# Side-chain changes in a minibinder against a DUF3221 protein

The target is a DUF3221 domain-containing protein from Bacillaceae, and the sequence used may cover only one domain. The binder has 72 residues.

Target sequence: MFMLTGCSFSQGEAIESIKGEIEKVDAEDHSVLVGCSDDMHLKKEDKDNLIQYLCTVNVSEETSVINEKTGERLSFSNLNVGQLVKVMLTRPQEVNKNQETRVMTAKEIIAY

Starting binder: NNYEPFNLKALAPNGELVSLRVYKVSEKEAEKIAKILKKKGLPFKARMDSEGRAFVIAPEKTQKEVEKILKQ

Backbone model:
């Protein structure tokens, strides 16, 4: 097994969490759409763009949902459009303009 | 034209329901609209979904300008 140190990929853009507003709740798919542009490594020309990128966040039965103010555990049904959340990912991943990178699973959701 | 804009209501931070109109557009169109609206100081939001589509979401005061741009 070889590790090639000469490969300076943009792989250093892997993130462990996103923070943004819930734009949509999909009860059938057990998922939420969360704005994630601020957590992406966008080029400067794309960062000045008012287009916001949405991340699909899958909420599993193992996902803990916590009220930030009280520390209380919540359920998926307590997630609402407009709510600010921090989503801890089950695994670090690159998140970019490629739509396939904007699908993820939550380990923990902190609702503000 | 084949645009099918739709209306939705959203809850503002002060608890009021506001009327928004959502325009499904290409990414290129959304960038053009955003540039013009930003220059004019008109409120709006633009969203890129996970399917490669863009949406321009405009309150009433902005809707006329968006529709003007799309008519061009």
């Amino acid at each position: 097994m070889f590790m090639l140190t000469g490969c300076s990929f943009s792989q250093g853009e892997a993130i462990e969490s996103i923070k943004g507003e819930i734009e949509k709740v999909d009860a059938e798919d057990h998922s939420v759409l969360v704005g994630c542009s601020d957590d992406m490594h966008l080029k400067k020309e794309d960062k000045d763009n008012l287009i916001q990128y949405l991340c699909t966040v899958n909420v599993s039965e193992e996902t803990s949902v916590i009220n930030e103010k009280t520390g209380e555990r919540l359920s998926f049904s307590n997630l609402n459009v407009g709510q600010l959340v921090k989503v801890m990912l089950t695994r670090p991943q690159e998140v970019n303009k490629n739509q396939e990178t904007r699908v993820m699973t939550a380990k923990e959701i902190i609702a503000y | 034209n084949n645009y099918e804009p739709f209306n939705l209501k959203a809850l503002a931070p002060n608890g009021e329901l506001v009327s928004l109109r959502v325009y499904k557009v290409s990414e290129k169109e959304a960038e053009k609209i955003a540039k013009i609206l930003k220059k004019k100081g008109l409120p709006f939001k633009a969203r890129m979904d996970s399917e490669g589509r863009a949406f321009v979401i405009a309150p009433e005061k902005t809707q006329k300008e968006v529709e003007k741009i799309l008519k061009q």

The site on the target includes strand residues Glu21, Glu23 and Gln52 to Leu54, loop residues Leu50, Ile51, Asn80 and Val81, and helix residue Arg102. All structures and outcomes come from computational prediction, and real binding may differ.

Each trial changes the binder and compares it with the reference, the best design so far. The first reference is the starting design, which the model cannot place reliably on the target.

## Trial 1: Arg47 to Gly

Changing Arg47 to Gly, in the binder's third strand, is inferior by the score. Neither design docks convincingly, so contacts offer no explanation, although glycine generally destabilizes strands.

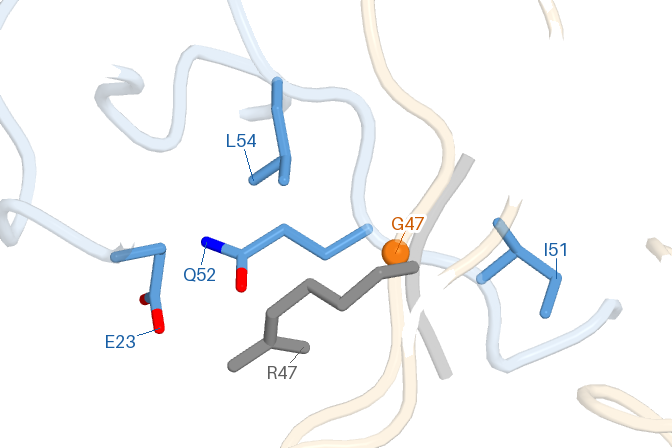
Arg47 to Gly beside target Glu23, Ile51, Gln52 and Leu54, with the old side chain gray, the new one orange and target residues blue. The close-ups each come from a single predicted structure, whose polar contacts are dashed; some don't hold up in repeat predictions, and the text doesn't count them.

## Trial 2: Ala46 to Ser

With Ala46 changed to Ser in the same strand, predicted binding is weaker. The added hydroxyl makes the position more polar, but the placement remains too uncertain to show what it meets.

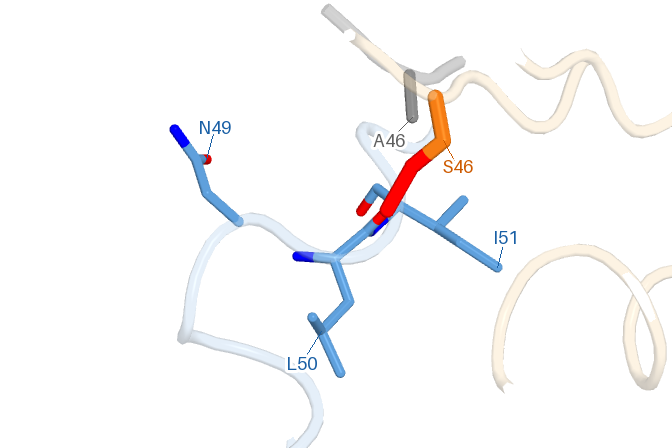
Ala46 to Ser, with target Asn49, Leu50 and Ile51.

## Trial 3: Ala34 to Asp and Ala46 to Tyr

Ala34 to Asp in the first helix, together with Ala46 to Tyr, is inferior by the score. One adds charge and the other bulk. No reliable complex emerges, and their effects cannot be separated.

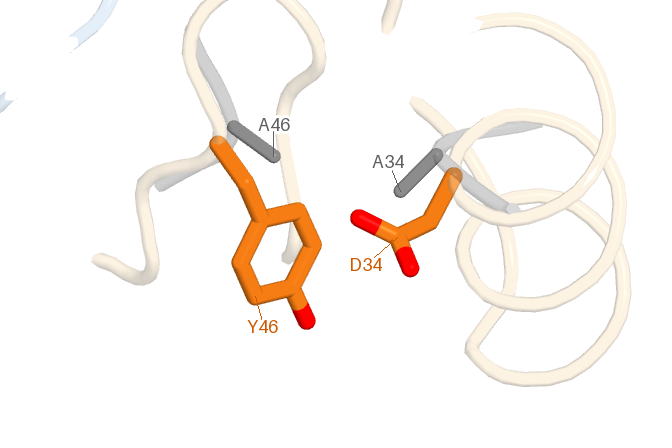
Ala46 to Tyr and Ala34 to Asp, with the old binder laid onto the new pose and no target residue near enough to draw.

## Trial 4: Phe44 to Tyr and Met48 to Leu

Pairing Phe44 to Tyr in a loop with Met48 to Leu in the third strand weakens predicted binding. Both changes are conservative, and with docking still unresolved, neither can be singled out.

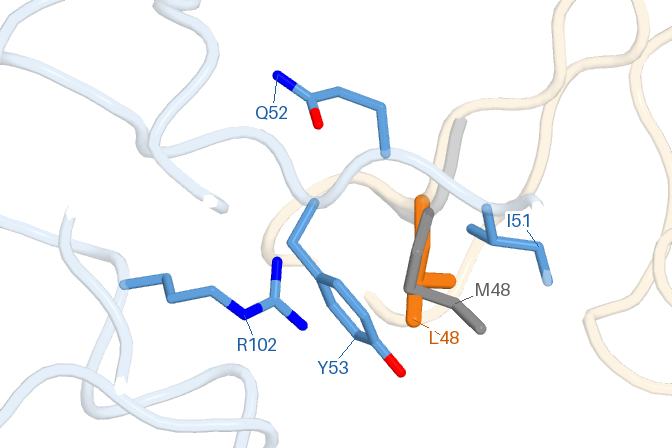
Met48 to Leu, with target Ile51, Gln52, Tyr53 and Arg102.

## Trial 5: Glu51 to Phe

Glu51 to Phe leaves the score essentially unchanged. Trading this loop's acidic side chain for an aromatic ring does not settle the binder's position, and the starting design remains the reference.

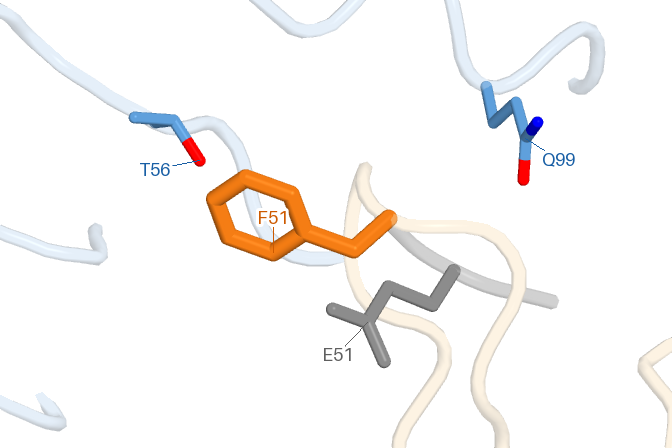
Glu51 to Phe, with target Thr56 and Gln99.

## Trial 6: Arg47 to Val

Arg47 to Val is far superior by the score and becomes the reference. The binder now docks in a defined position, with Val47 against target Leu54. Next door, binder Met48 forms backbone hydrogen bonds with target Gln52 and Leu54, pairing the two proteins' strands.

Valine favors strand geometry and offers a compact nonpolar surface, which probably suits Leu54 better than a long, charged arginine. Since glycine lowered the score here, removing the arginine is evidently not enough.

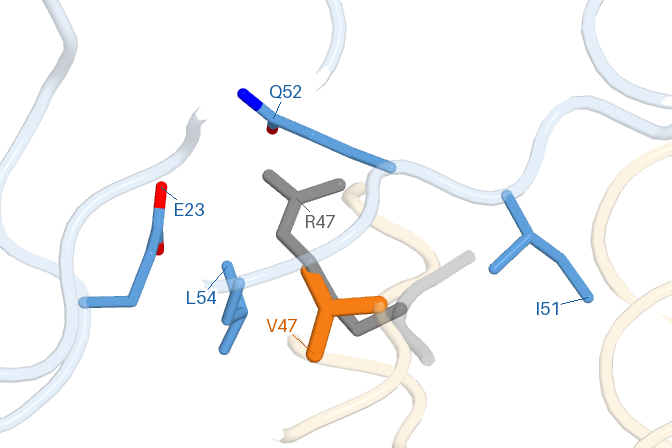
Arg47 to Val, with target Glu23, Ile51, Gln52 and Leu54.

## Trial 7: Leu8 to Ser and Leu11 to Val

Predicted binding is stronger with Leu8 to Ser and Leu11 to Val in the first strand, and both are carried forward. Leu8 rested against target Val81, which the smaller serine only grazes. Position 11 keeps its backbone hydrogen bond with Val81, while its packing moves from target Gln83 to Asn80. Valine's strand preference may help, but the gain belongs to the pair.

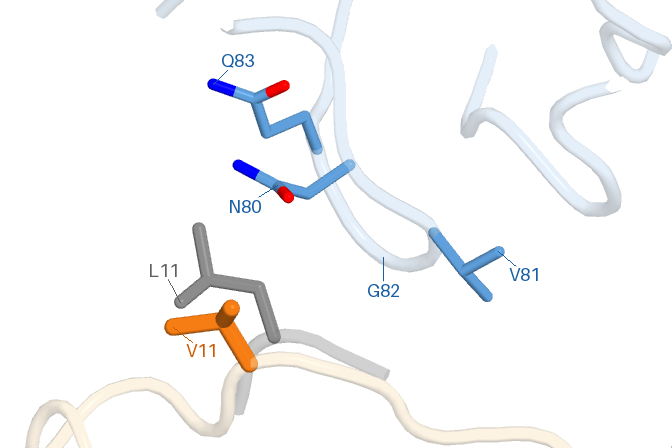
Leu11 to Val, with target Asn80, Val81, Gly82 and Gln83.

## Trial 8: Met48 to Phe

Met48 to Phe makes predicted binding much weaker. Methionine lies against target Tyr53, and its backbone bonds to Gln52, Leu54 and Arg102. Phenylalanine adds contact with target Ile51 and keeps all of these except the Arg102 bond. A rigid ring may fit this space less well than flexible methionine.

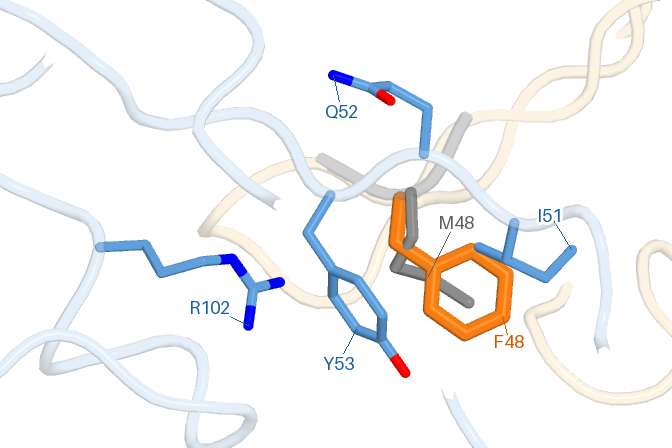
Met48 to Phe, with target Ile51, Gln52, Tyr53 and Arg102.

## Trial 9: Glu31 to Tyr and Met48 to Phe

Combining Glu31 to Tyr, in the first helix, with Met48 to Phe is far inferior by the score. Glu31 touches target Asn49 and Ile51, whereas tyrosine touches only Ile51. Binder Lys45 also stops packing against target Glu23.

Phe48 again meets Ile51 and Tyr53, but here the Arg102 bond survives, so losing that bond is unlikely to be the whole explanation for trial 8. Tyr31 does not rescue the design, and its own effect is unclear.

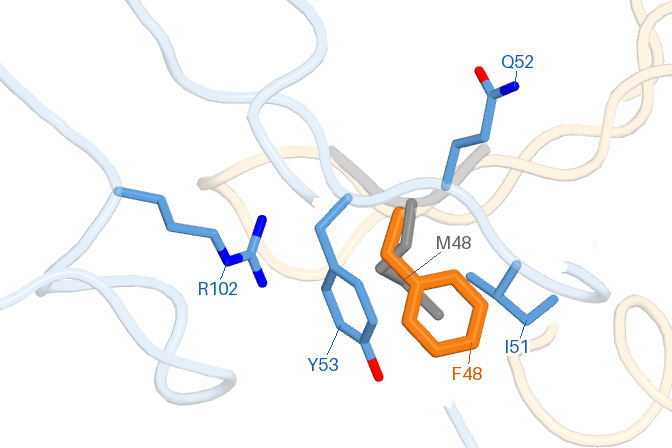
Met48 to Phe in the double change, with target Ile51, Gln52, Tyr53 and Arg102.

## Trial 10: Val47 to Thr

Predicted binding is far weaker when Val47 becomes Thr. Threonine has a similar shape and still contacts target Leu54, but replaces a methyl with a hydroxyl. Binder Lys45 loses its salt bridge with target Glu21 and its packing on Glu23, and binder Ala34 leaves target Leu50.

New contacts, from binder Phe44 to Leu50 and binder Met48 to Ile51, do not compensate. This suggests that position 47 needs nonpolar character as well as a suitable shape.

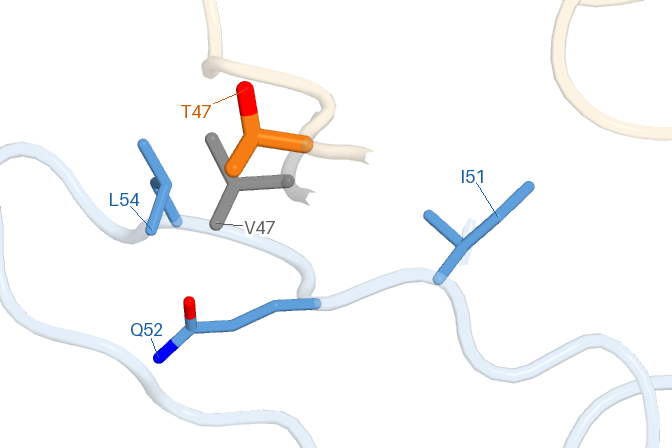
Val47 to Thr, with target Ile51, Gln52 and Leu54.

## Trial 11: Asp49 to Asn

Asp49 to Asn, in the third strand, is far inferior by the score. Asp49 bonds to target Arg102 through its backbone, and with asparagine the whole binder loses its defined position. The negative charge may help attract Arg102 or stabilize the binder's adjoining loop, though no salt bridge to the target is seen.

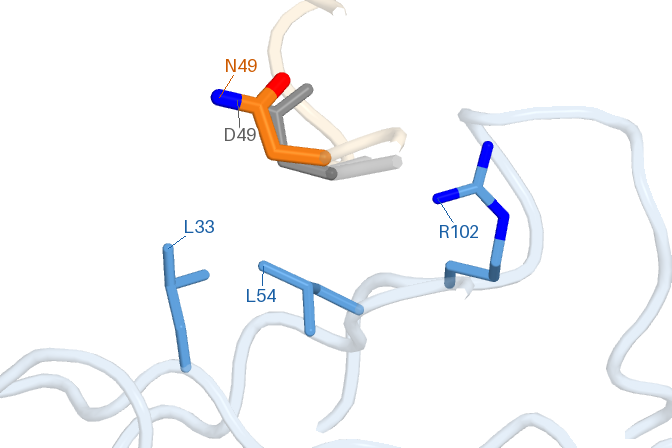
Asp49 to Asn, with target Leu33, Leu54 and Arg102.

## Trial 12: Pro5 to Phe

Pro5 to Phe strengthens predicted binding and joins the reference. Neither residue makes lasting contact with the target, so the interface does not explain the gain. Replacing proline frees a backbone amide and may regularize the first strand.

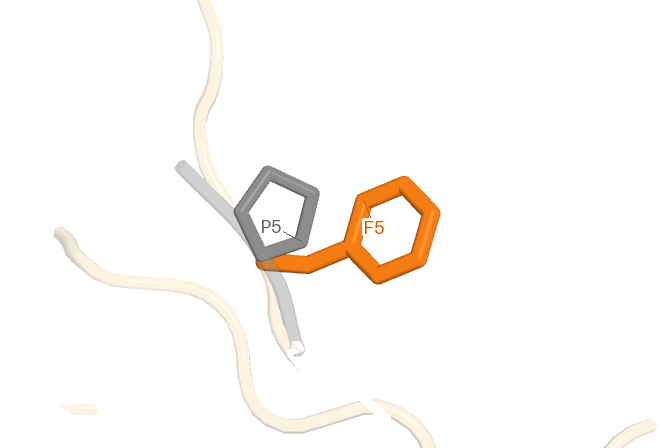
Pro5 to Phe, with no target residue near enough to draw.

## Trial 13: Ala46 to Met

Ala46 to Met is inferior by the score. Both residues contact target Ile51 and share a backbone hydrogen bond with Gln52, but the binder shifts. Its Ala10 and Val11 lose their contacts with the target's Asn80–Val81 loop, including the backbone bond.

Binder Glu27 and Glu31 now reach target Lys97, but Glu31 also approaches the like-charged target Asp46. Serine at this position scored lower too, as did the pair containing tyrosine, so there may be little room beyond a methyl group.

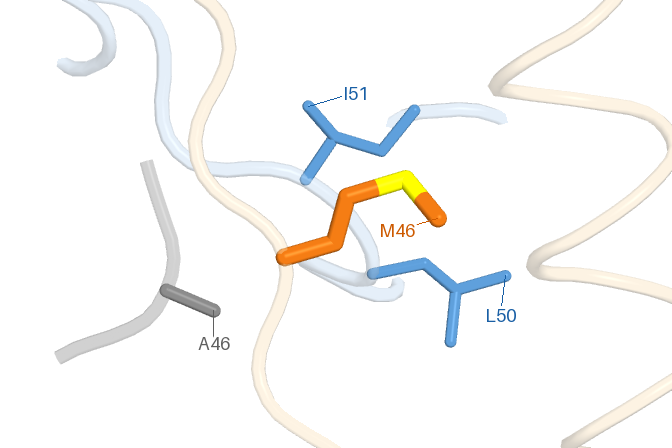
Ala46 to Met, with target Leu50 and Ile51.

## Trial 14: Ala30 to Phe

Changing Ala30 to Phe in the first helix gives much weaker predicted binding. Alanine sits against target Ile51, while the phenylalanine design no longer docks reliably. The ring probably crowds a spot where the helix must approach closely.

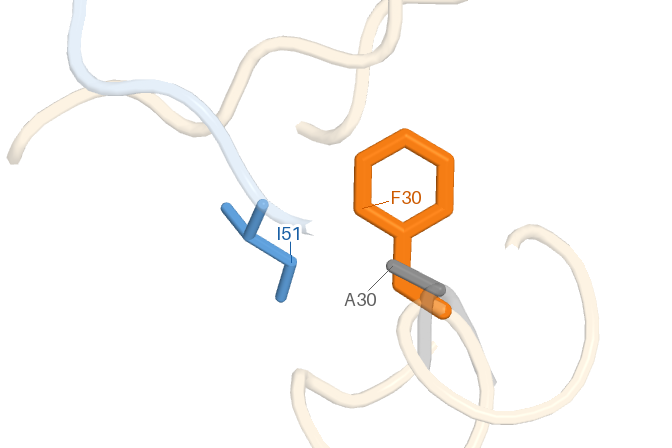
Ala30 to Phe near target Ile51, with the variant laid onto the earlier design's pose.

## Trial 15: Ser8 to Gln

Ser8 to Gln is superior by the score and is carried forward. Where serine hardly reaches target Val81, glutamine packs against it and hydrogen bonds to the backbone of target Glu23. Its length and amide tip plausibly let it serve both a nonpolar and a polar partner.

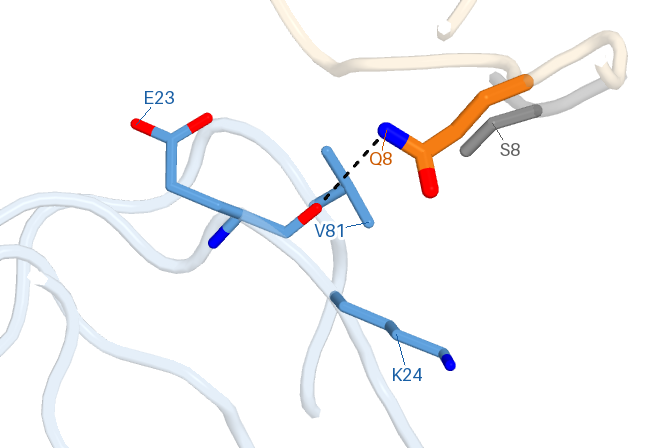
Ser8 to Gln, with target Glu23, Lys24 and Val81.

## Trial 16: Val11 to Ile

Predicted binding is about the same with Val11 to Ile, so valine stays. Both branched side chains lie against target Asn80, and the backbone bond with Val81 persists. The extra carbon brings no new partner.

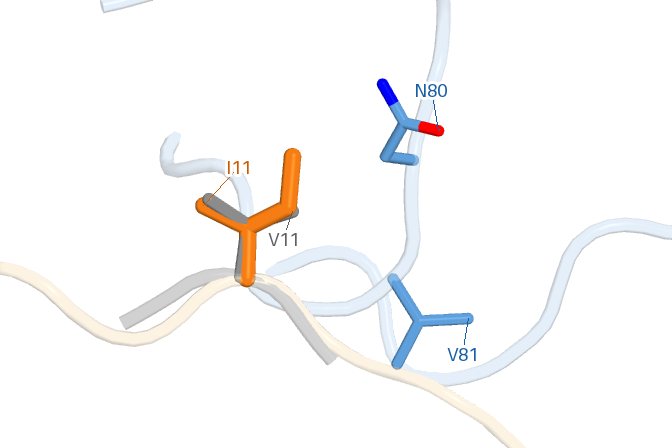
Val11 to Ile, with target Asn80 and Val81.

## Trial 17: Ser50 to Asn

Ser50 to Asn, in the loop after the third strand, weakens predicted binding. Asparagine keeps serine's hydrogen bond to target Thr56 and its contact with Arg102, and also touches target Val103. The contacts do not account for the decline, and serine is retained.

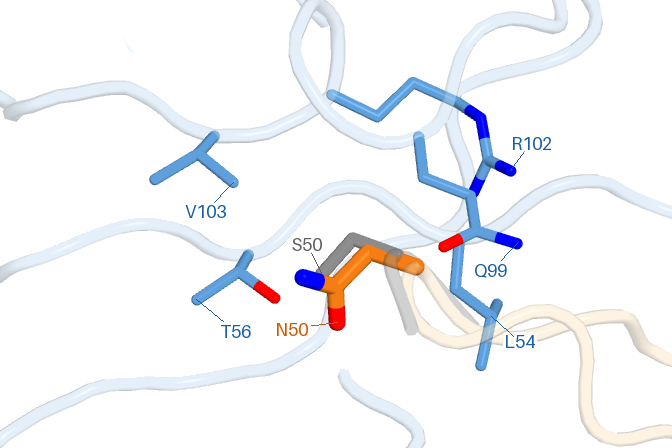
Ser50 to Asn, with target Leu54, Thr56, Gln99, Arg102 and Val103.

## The resulting design

The best design is that of trial 15. It differs from the start by Pro5 to Phe, Leu8 to Gln, Leu11 to Val and Arg47 to Val. It is far superior by the score, and its interface is predicted with confidence.

Final binder: NNYEFFNQKAVAPNGELVSLRVYKVSEKEAEKIAKILKKKGLPFKAVMDSEGRAFVIAPEKTQKEVEKILKQ

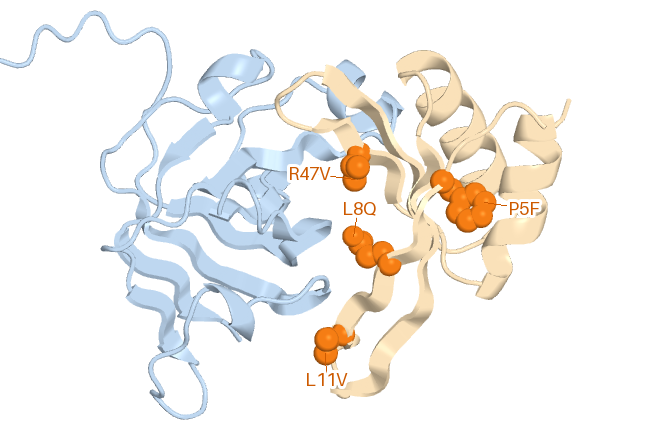
The final complex, with the target pale blue, the binder pale orange and side chains that differ from the start as orange spheres.

## What the predictions favor against this target

The predictions favor a binder strand that pairs with target Gln52 and Leu54 through the backbones of positions 46 and 48. Along it, they prefer small Ala46, nonpolar Val47 against target Leu54, flexible Met48 against Tyr53, and acidic Asp49 near Arg102. Binder Lys45 forms salt bridges with target Glu21 and Glu23, although it was never varied, and small, polar Ser50 bonds to Thr56.

Two patches support this strand. The binder's first helix covers target Ile51 with Ala30 and Glu31, and Leu50 with Ala34 and Lys38. Its first strand meets the target's Asn80–Val81 loop through Gln8, Ala10 and a valine or isoleucine at position 11, with Gln8 also reaching the Glu23 backbone. Away from the interface, phenylalanine is preferred to proline at position 5.

The predictions disfavor added bulk at positions 30 and 46, phenylalanine at 48, a charged, polar or absent side chain at 47, and asparagine at 49 or 50. Several lower-scoring designs gain contacts, so an extra contact alone is a poor reason to keep a change.